The target, a DUF6134 family protein from Algoriphagus, posed a problem of mixed chemistry. Its site offered β-strands whose backbone needed hydrogen-bond partners, along with aromatic and aliphatic side chains set among charged ones. A binder had to cover the greasy surfaces without leaving polar groups stranded.

Target sequence: MESLEETKFEINSLVDFWFFGRVHVDFLQKADYLNGQLNEASTVSNSNRGNFQTNVTWNGDHYEVDANTYKYENNEPINQPIYSSPARLYFEEPKHGDILLSENFGLVTTVVEDEPGVYSIEVNGNTNTFYYEEGVLQKVVLENSIKNYVIRRSDD

The starting design, a 64-residue minibinder: DIITERFVQNIPFTIELAEKMKAKAEKEGDKMLTELMSEMLEALKRKGEESVTVRIEIEVKKIN

Here is the predicted structure of the unmutated complex.
């Protein structure tokens, strides 16, 4: 009788305006791994543009994808097992060529090692770059058309 | 067993950035973002400030 190994990753992202407390956007992303394989992923987002949800589920044969985000819909199944996702990268340094399933878009992307300890992924036209030092994620650069954002590990 | 990490950025969100985002939103027909940027510009004018701090916080958890 084999034991079942389950690992879950959760990302809670909040954008908040301190100045007048009137606007925030949050995202809750979850990725559930069974015996090293991504079994289930979801993203729930709440904003002043509406509420959206993406669900991705392994059914034993393929991933069923139901992605609905701001100005984006995707129902294309993914016909291969996947062993990583962006949420996992916050805790585990990837390798060049690793295949990821985006929890938010239900899309597959490939990790590119730009230089030692520095990895980029491109999903739905946006590039995110992950910077590791001695196996520990230090910052993520989020690229968009107007401004790059740098999210840094907090030591507090 | 739960491991939690935090990643943070505080950004001075300037009048210039707000104006750029408003212009893009208007061009794209994004009325909600247009109104948001207009509210921010109006608030900055009311307080006589050149920027407002936007906090981006990501809390990540690994659960075994």
């Amino acid at each position: 009788m084999e034991s079942l190994e389950e690992t879950k990753f959760e990302i809670n992202s909040l954008v908040d305006f301190w100045f007048f407390g009137r606007v925030h956007v949050d995202f809750l992303q979850k990725a559930d791994y069974l015996n090293g394989q991504l079994n289930e992923a979801s993203t729930v987002s709440n904003s002043n543009r509406g509420n959206f949800q993406t669900n991705v589920t392994w059914n034993g044969d393929h991933y069923e994808v139901d992605a609905n985000t701001y100005k984006y819909e995707n129902n294309e199944p993914i016909n291969q097992p996947i062993y990583s996702s962006p949420a996992r990268l916050y805790f585990e340094e990837p390798k060049h060529g690793d295949i990821l399933l985006s929890e938010n878009f239900g899309l597959v992307t490939t990790v590119v090692e730009d230089e030692p300890g520095v990895y980029s992924i491109e999903v739905n036209g946006n590039t995110n770059t992950f910077y590791y030092e001695e196996g520990v994620l230090q910052k993520v650069v989020l690229e968009n058309s107007i401004k790059n954002y740098v999210i840094r590990r907090s030591d507090d | 067993d739960i491991i939690t990490e935090r990643f943070v950025q505080n950004i001075p969100f300037t009048i210039e950035l707000a104006e750029k985002m408003k212009a893009k939103a208007e061009k794209e027909g994004d009325k909600m973002l247009t109104e948001l940027m207009s509210e921010m510009l109006e608030a900055l004018k009311r307080k006589g400030e050149e920027s407002v701090t936007v906090r981006i916080e990501i809390e990540v958890k690994k659960i075994n």

This binder had three strands and two helices. Its first and third strands paired with target backbone, its second did so in places, and its helices leaned against target loops. All structures and binding effects here were predictions from modelled interfaces, not measurements. In each round, substitutions in the binder were compared with the template, the best design so far, and were discarded unless they improved on it.

## Round 1: position 11

Ile11→Glu, in the first strand, had a neutral predicted effect. The isoleucine had packed on target Tyr149, whereas the glutamate lay against target Lys147 and formed a salt bridge with it. The ion pair may simply have offset the lost hydrophobic contact.

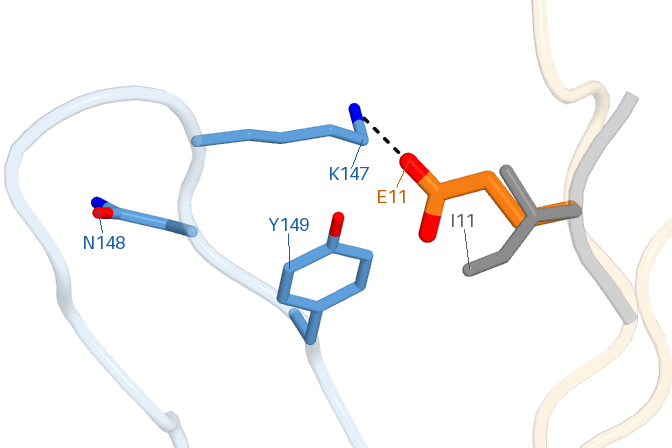
Ile11→Glu beside target Lys147 and Tyr149, with the old side chain gray, the new one orange and target residues blue. Each close-up shows one of several predicted models, with close polar atoms joined by dashes; a bond that most other predictions lack is treated as absent in the text.

## Round 2: positions 9 and 24

Gln9→Tyr with Lys24→Tyr brought no predicted change. In the first strand, Tyr9 gave up the glutamine's hydrogen bond to the backbone of target Val150 and packed on Tyr149 and Ile151. In the first helix, Tyr24 exchanged packing on target Ile146 for a hydrogen bond to Lys71. Some contacts with target Phe19 and Phe20 also disappeared.

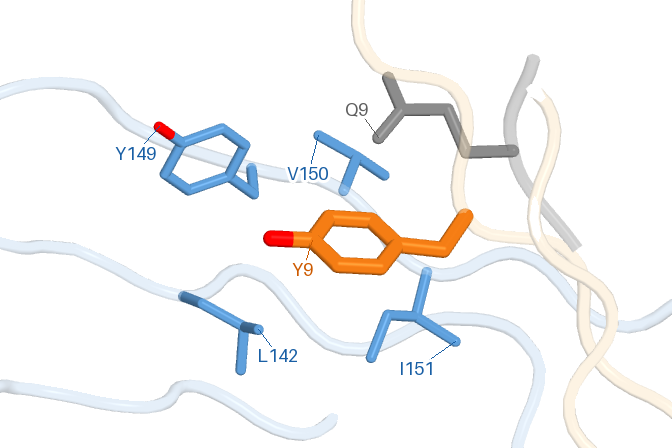
Gln9→Tyr with target Leu142, Tyr149, Val150 and Ile151.

## Round 3: position 6

The predicted effect of Arg6→Lys was neutral. Both residues made a backbone hydrogen bond with target Ser154, and the lysine also packed against it. Strand pairing uses main-chain atoms, which probably explains the tolerance.

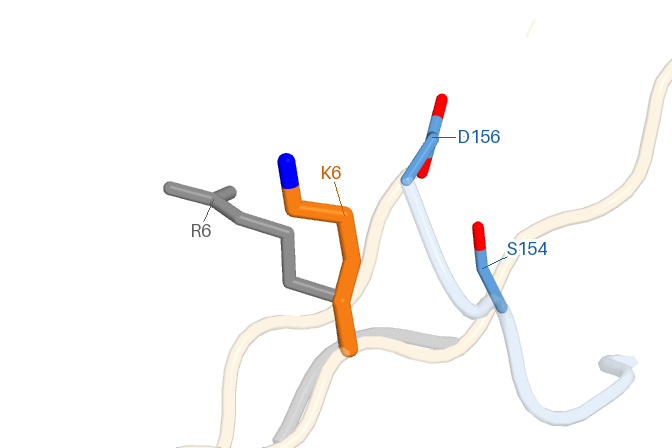
Arg6→Lys near target Ser154 and Asp156.

## Round 4: positions 7 and 55

Phe7→Val together with Arg55→Ser gave a predicted loss. The first-strand phenylalanine had nestled among target Tyr90, Leu137, Ile151, Arg152 and Arg153, but valine reached only Ile151 and Arg152. Binder Arg6 also lost its pairing with target Ser154. In the second strand, Ser55 kept the backbone bond to target Asp16 but lacked the arginine's contact with Trp18. An underfilled pocket was a plausible cause, though either substitution could have contributed.

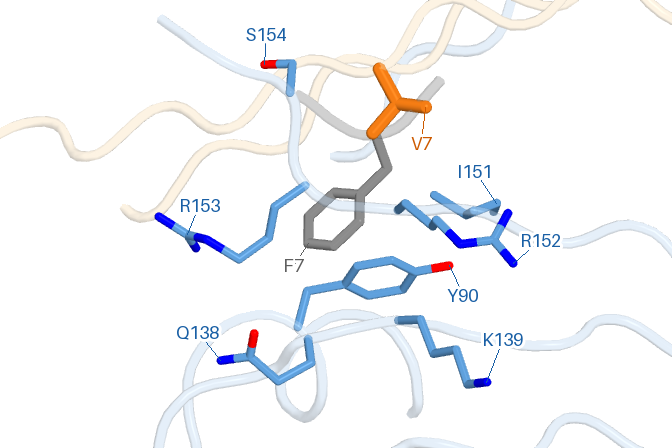
Phe7→Val among target Tyr90, Ile151, Arg152 and Arg153.

## Round 5: positions 5 and 6

Glu5→Gly and Arg6→Asn left predicted binding essentially unchanged. Glycine surrendered the glutamate's packing on target Phe91 and its salt bridge with Arg153, while Asn6 preserved the backbone bond to target Ser154. The salt bridge seemed dispensable, as ion pairs often are when water competes for both partners.

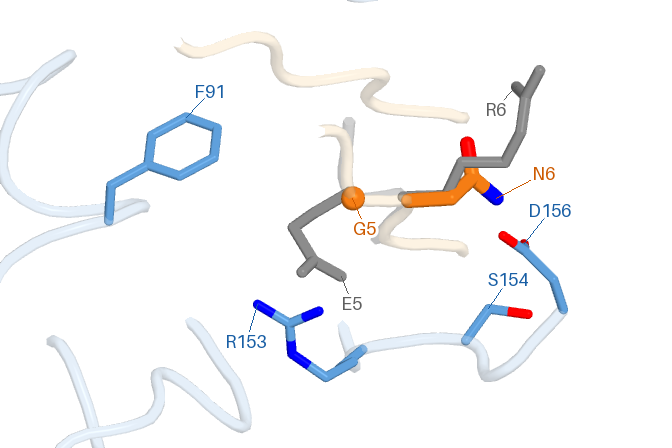
Glu5→Gly and Arg6→Asn near target Phe91, Arg153 and Ser154.

## Round 6: positions 7 and 59

For Phe7→Tyr with Glu59→Asp, the predicted effect was neutral. Tyrosine retained the phenylalanine's packing partners and added a hydrogen bond to the backbone of target Leu137. In the third strand, Asp59 maintained backbone pairing with target Asn12. The pocket apparently accepted a hydroxyl, whose new bond may only have repaid the cost of removing it from water.

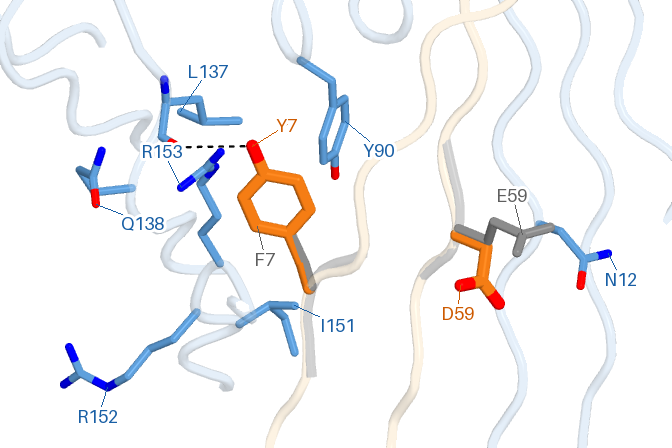
Phe7→Tyr and Glu59→Asp with target Asn12, Tyr90, Leu137 and Ile151.

## Round 7: positions 5 and 36

Neither a gain nor a loss was predicted for Glu5→Gln with Leu36→Phe. Gln5 still packed on target Phe91 but formed no salt bridge with Arg153, again suggesting that the charge mattered little. In the second helix, Phe36 only grazed target Asn48, much as leucine had, so the larger ring found little to cover.

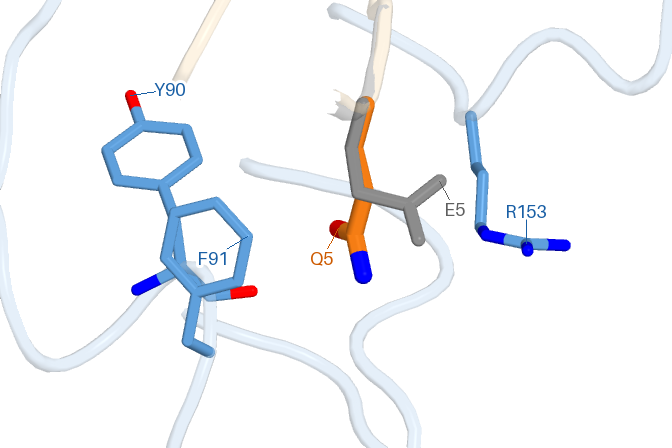
Glu5→Gln beside target Tyr90, Phe91 and Arg153.

## Round 8: position 56

Ile56→Leu made no appreciable predicted difference. This second-strand side chain moved from target Val15 to Ile151. One aliphatic contact replaced another, presumably burying a similar amount of surface.

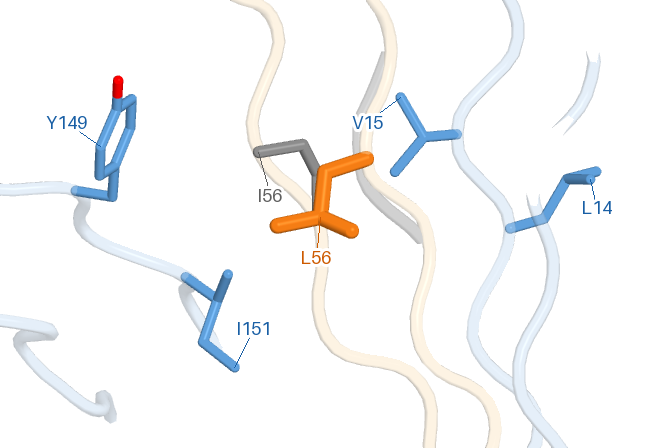
Ile56→Leu with target Val15, Tyr149 and Ile151.

## Round 9: positions 59 and 62

Two charge reversals in the third strand, Glu59→Lys and Lys62→Glu, were predicted to be neutral overall. Lys59 kept the backbone bond to target Asn12. Glu62 still packed on target Thr7, Phe9 and Phe91, but now put a negative charge near Glu92, the lysine's former salt-bridge partner. Packing may have mattered more than charge here, although the accompanying substitution could have masked a penalty.

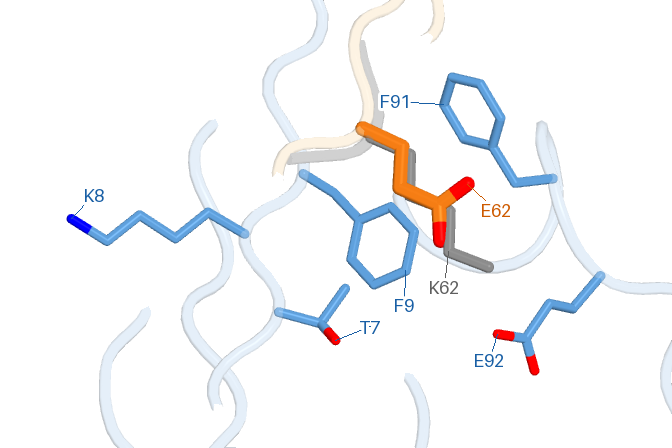
Lys62→Glu near target Thr7, Phe9, Phe91 and Glu92.

## Round 10: position 49

Glu49→His, in the loop after the second helix, was also neutral in the prediction. The glutamate had scarcely reached target Phe19, whereas the histidine packed against it. Binder Phe13, Leu44 and Val52 gained contacts with target Phe20. The contacts did not explain why this extra packing brought no benefit.

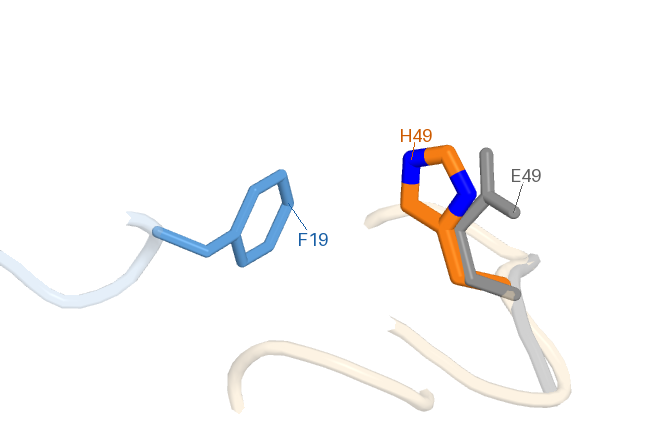
Glu49→His beside target Phe19, with the old binder laid onto the new pose.

## Round 11: position 60

The predicted effect of Val60→Asp was negative. In the third strand, valine had packed on target Ile11, Tyr90 and Phe91. The variant could not be placed reliably on the target, so its contacts remained uncertain. A likely reason was the cost of burying a carboxylate in a hydrophobic patch, perhaps compounded by aspartate's poor fit to β-strands.

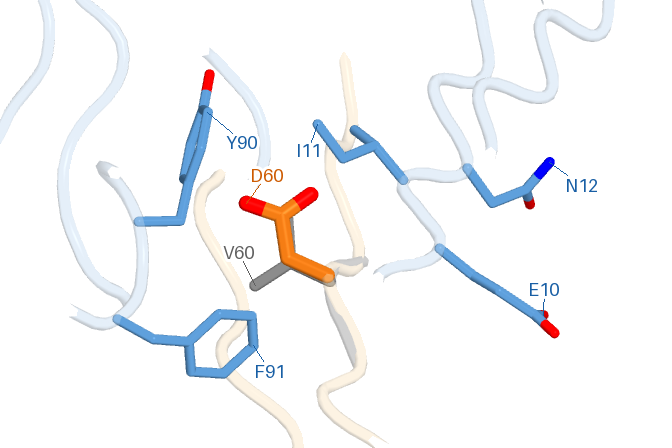
Val60→Asp with target Ile11, Tyr90 and Phe91.

## Round 12: position 58

Ile58→Pro produced a predicted gain and became the template. In the loop before the third strand, isoleucine had packed on target Ser13 and Ile151, while proline only brushed these and neighboring residues. Binder Glu57 lost its backbone bond to target Leu14, and binder Asp30 gained packing on target Tyr70. These contacts did not readily account for the gain. Proline restricts backbone rotation, so it may have held the loop in a favorable shape.

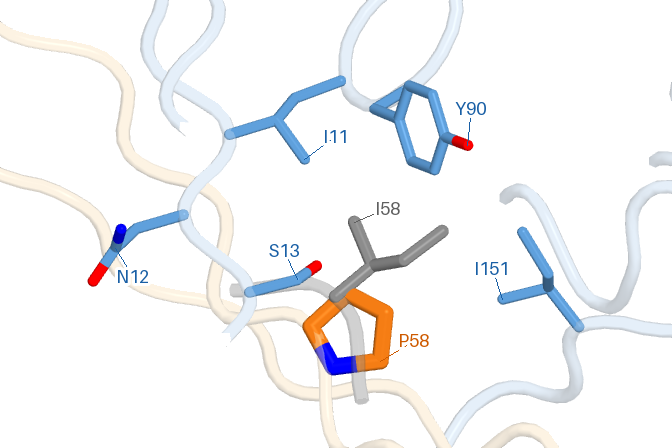
Ile58→Pro near target Ile11, Asn12, Ser13 and Ile151.

## Round 13: position 61

On the new Pro58 template, Lys61→Arg yielded no predicted change. The arginine kept the third strand's backbone bond with target Glu10 and added a salt bridge to the same residue. Once more, an ion pair appeared to be worth little, and the substitution was dropped.

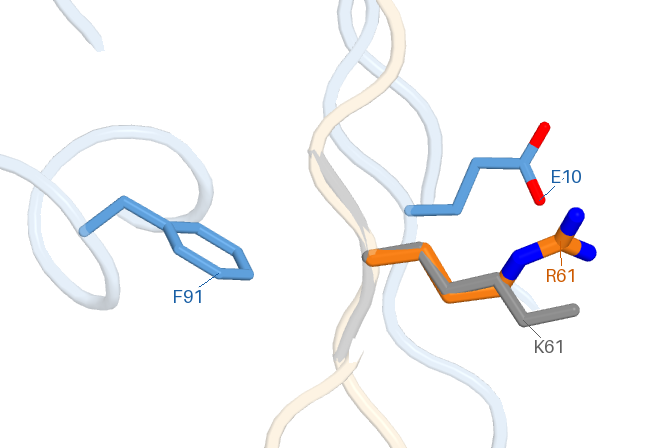
Lys61→Arg with target Glu10 and Phe91.

## Round 14: positions 40 and 44

Met40→Leu with Leu44→Glu caused a large predicted loss. Both lay in the second helix, where Met40 had packed on target Phe20 and Leu44 on Phe19. Leu40 shifted to Phe19, and Glu44 set a charged side chain against that same ring. Binder Lys47 lost contact with target Phe19, and binder Asp30 its packing on target Tyr70. A carboxylate is a poor cover for an aromatic surface, which made Glu44 a suspect, but neither substitution was tested alone.

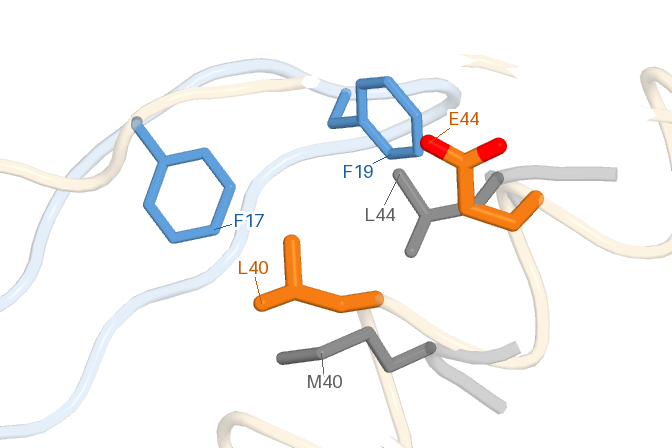
Met40→Leu and Leu44→Glu near target Phe17 and Phe19, with the old binder laid onto the new pose.

## Round 15: positions 9 and 12

For Gln9→Met with Pro12→Glu, both in the first strand, the predicted effect was positive, and the pair joined Pro58 in the template. Gln9 had by then packed only on target Ile151, whereas methionine covered Val150 as well. Position 12 made only marginal contact with target Lys147 before and after. A flexible nonpolar chain plausibly suited the aliphatic surface, but Glu12 could also have helped through longer-range attraction or an altered backbone.

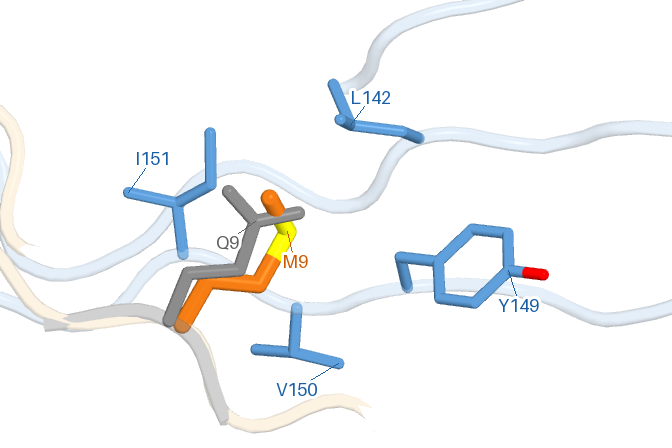
Gln9→Met with target Leu142, Tyr149, Val150 and Ile151.

## Round 16: positions 6 and 44

A predicted loss followed Arg6→Asn with Leu44→Trp. Asn6 retained the backbone bond to target Ser154. Trp44 reached target Phe20 as well as Phe19, but binder Asp30, Met32 and Leu36 lost packing on target Tyr70, Arg49 and Phe20, respectively. Because Asn6 had been tolerated in round 5, albeit in a different background, the likelier cause was the bulky indole displacing the second helix.

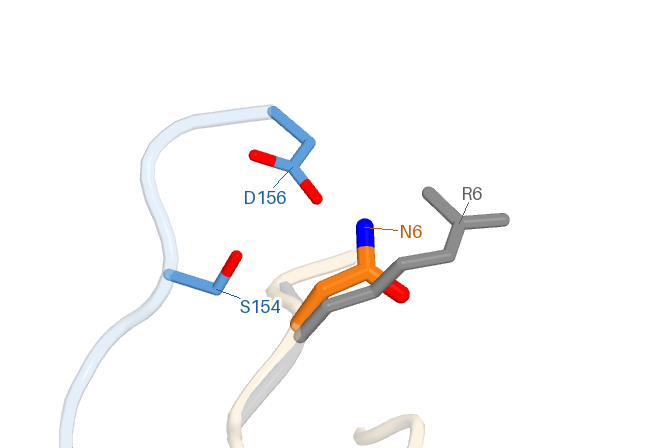
Arg6→Asn beside target Ser154 and Asp156.

## Round 17: positions 9 and 47

Met9→Phe and Lys47→Ile together had a negative predicted effect. Phe9 left target Val150 and packed on Leu142, Tyr149 and Ile151. At the end of the second helix, Ile47 touched target Phe19 as the lysine had, while binder Lys20 lost contact with target Ile146. A rigid ring may have fitted less well than methionine, consistent with the absence of a gain with Tyr9 in round 2, but Ile47 could equally have been responsible.

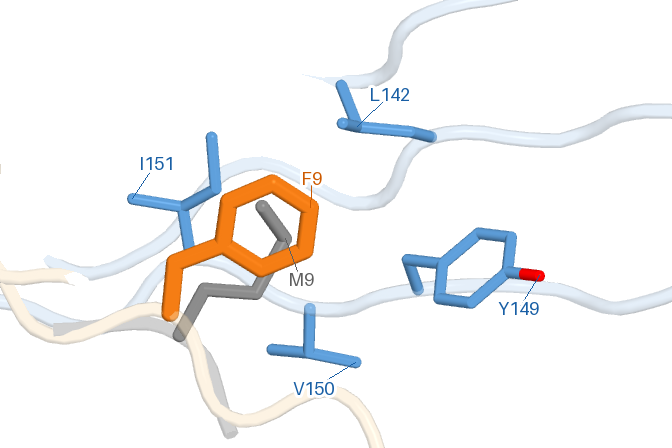
Met9→Phe among target Leu142, Tyr149, Val150 and Ile151.

## Round 18: positions 7 and 36

Phe7→Met with Leu36→Ile resulted in a predicted loss. Methionine kept most of the ring's partners but did not reach target Leu137. Ile36 merely skimmed target Phe20, on which leucine had packed, and binder Asp30 lost its salt bridge with target Lys71. Packing thus thinned at both positions, and either could have caused the decline.

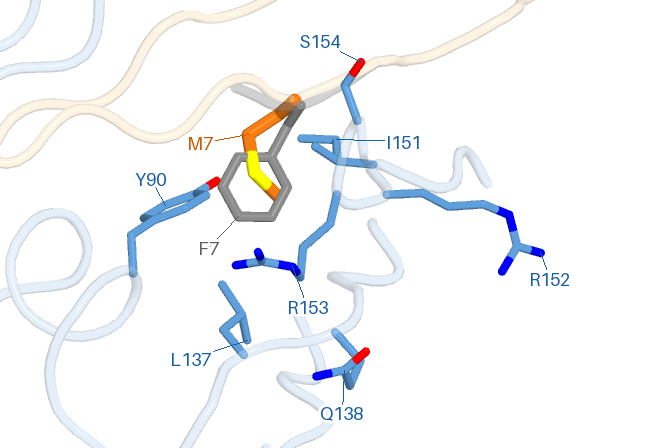
Phe7→Met with target Tyr90, Leu137, Ile151, Arg152 and Arg153.

## The final design

The best design was the template from round 15, carrying Gln9→Met, Pro12→Glu and Ile58→Pro. It showed a large predicted gain over the start, and its interface was modelled with confidence.

Final sequence: DIITERFVMNIEFTIELAEKMKAKAEKEGDKMLTELMSEMLEALKRKGEESVTVRIEPEVKKIN

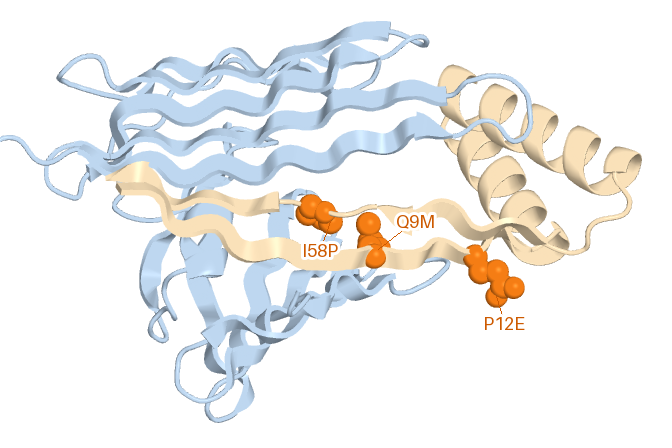
The final complex, with the target pale blue, the binder pale orange and the side chains that differ from the start as orange spheres.

## What the target wanted

The predictions favored a binder that paired with target backbone on both sides of the site: binder positions 6 and 8 with target Ser154 and Arg152, and positions 59, 61 and 63 with target Asn12, Glu10 and Lys8. Where tested, these positions tolerated other polar side chains. Making or breaking salt bridges at binder positions 5, 11, 61 and 62 changed little.

Nonpolar fit appeared to carry the interface. The predictions favored an aromatic ring, phenylalanine or tyrosine, at binder position 7 to span target Tyr90, Leu137 and Ile151, and a hydrophobic residue such as valine at position 60 against target Ile11, Tyr90 and Phe91. Along the second helix, they favored keeping Leu36, Met40 and Leu44 against target Phe19 and Phe20. Proline at binder position 58 gave the only gain traceable to a single substitution, while Met9 and Glu12 were supported as a pair.

The clearest thing to avoid was aspartate at binder position 60. Designs with a nonaromatic residue at position 7, glutamate or tryptophan at 44, or Phe9 combined with Ile47 were also predicted to bind less well, although each of those substitutions was tested alongside another.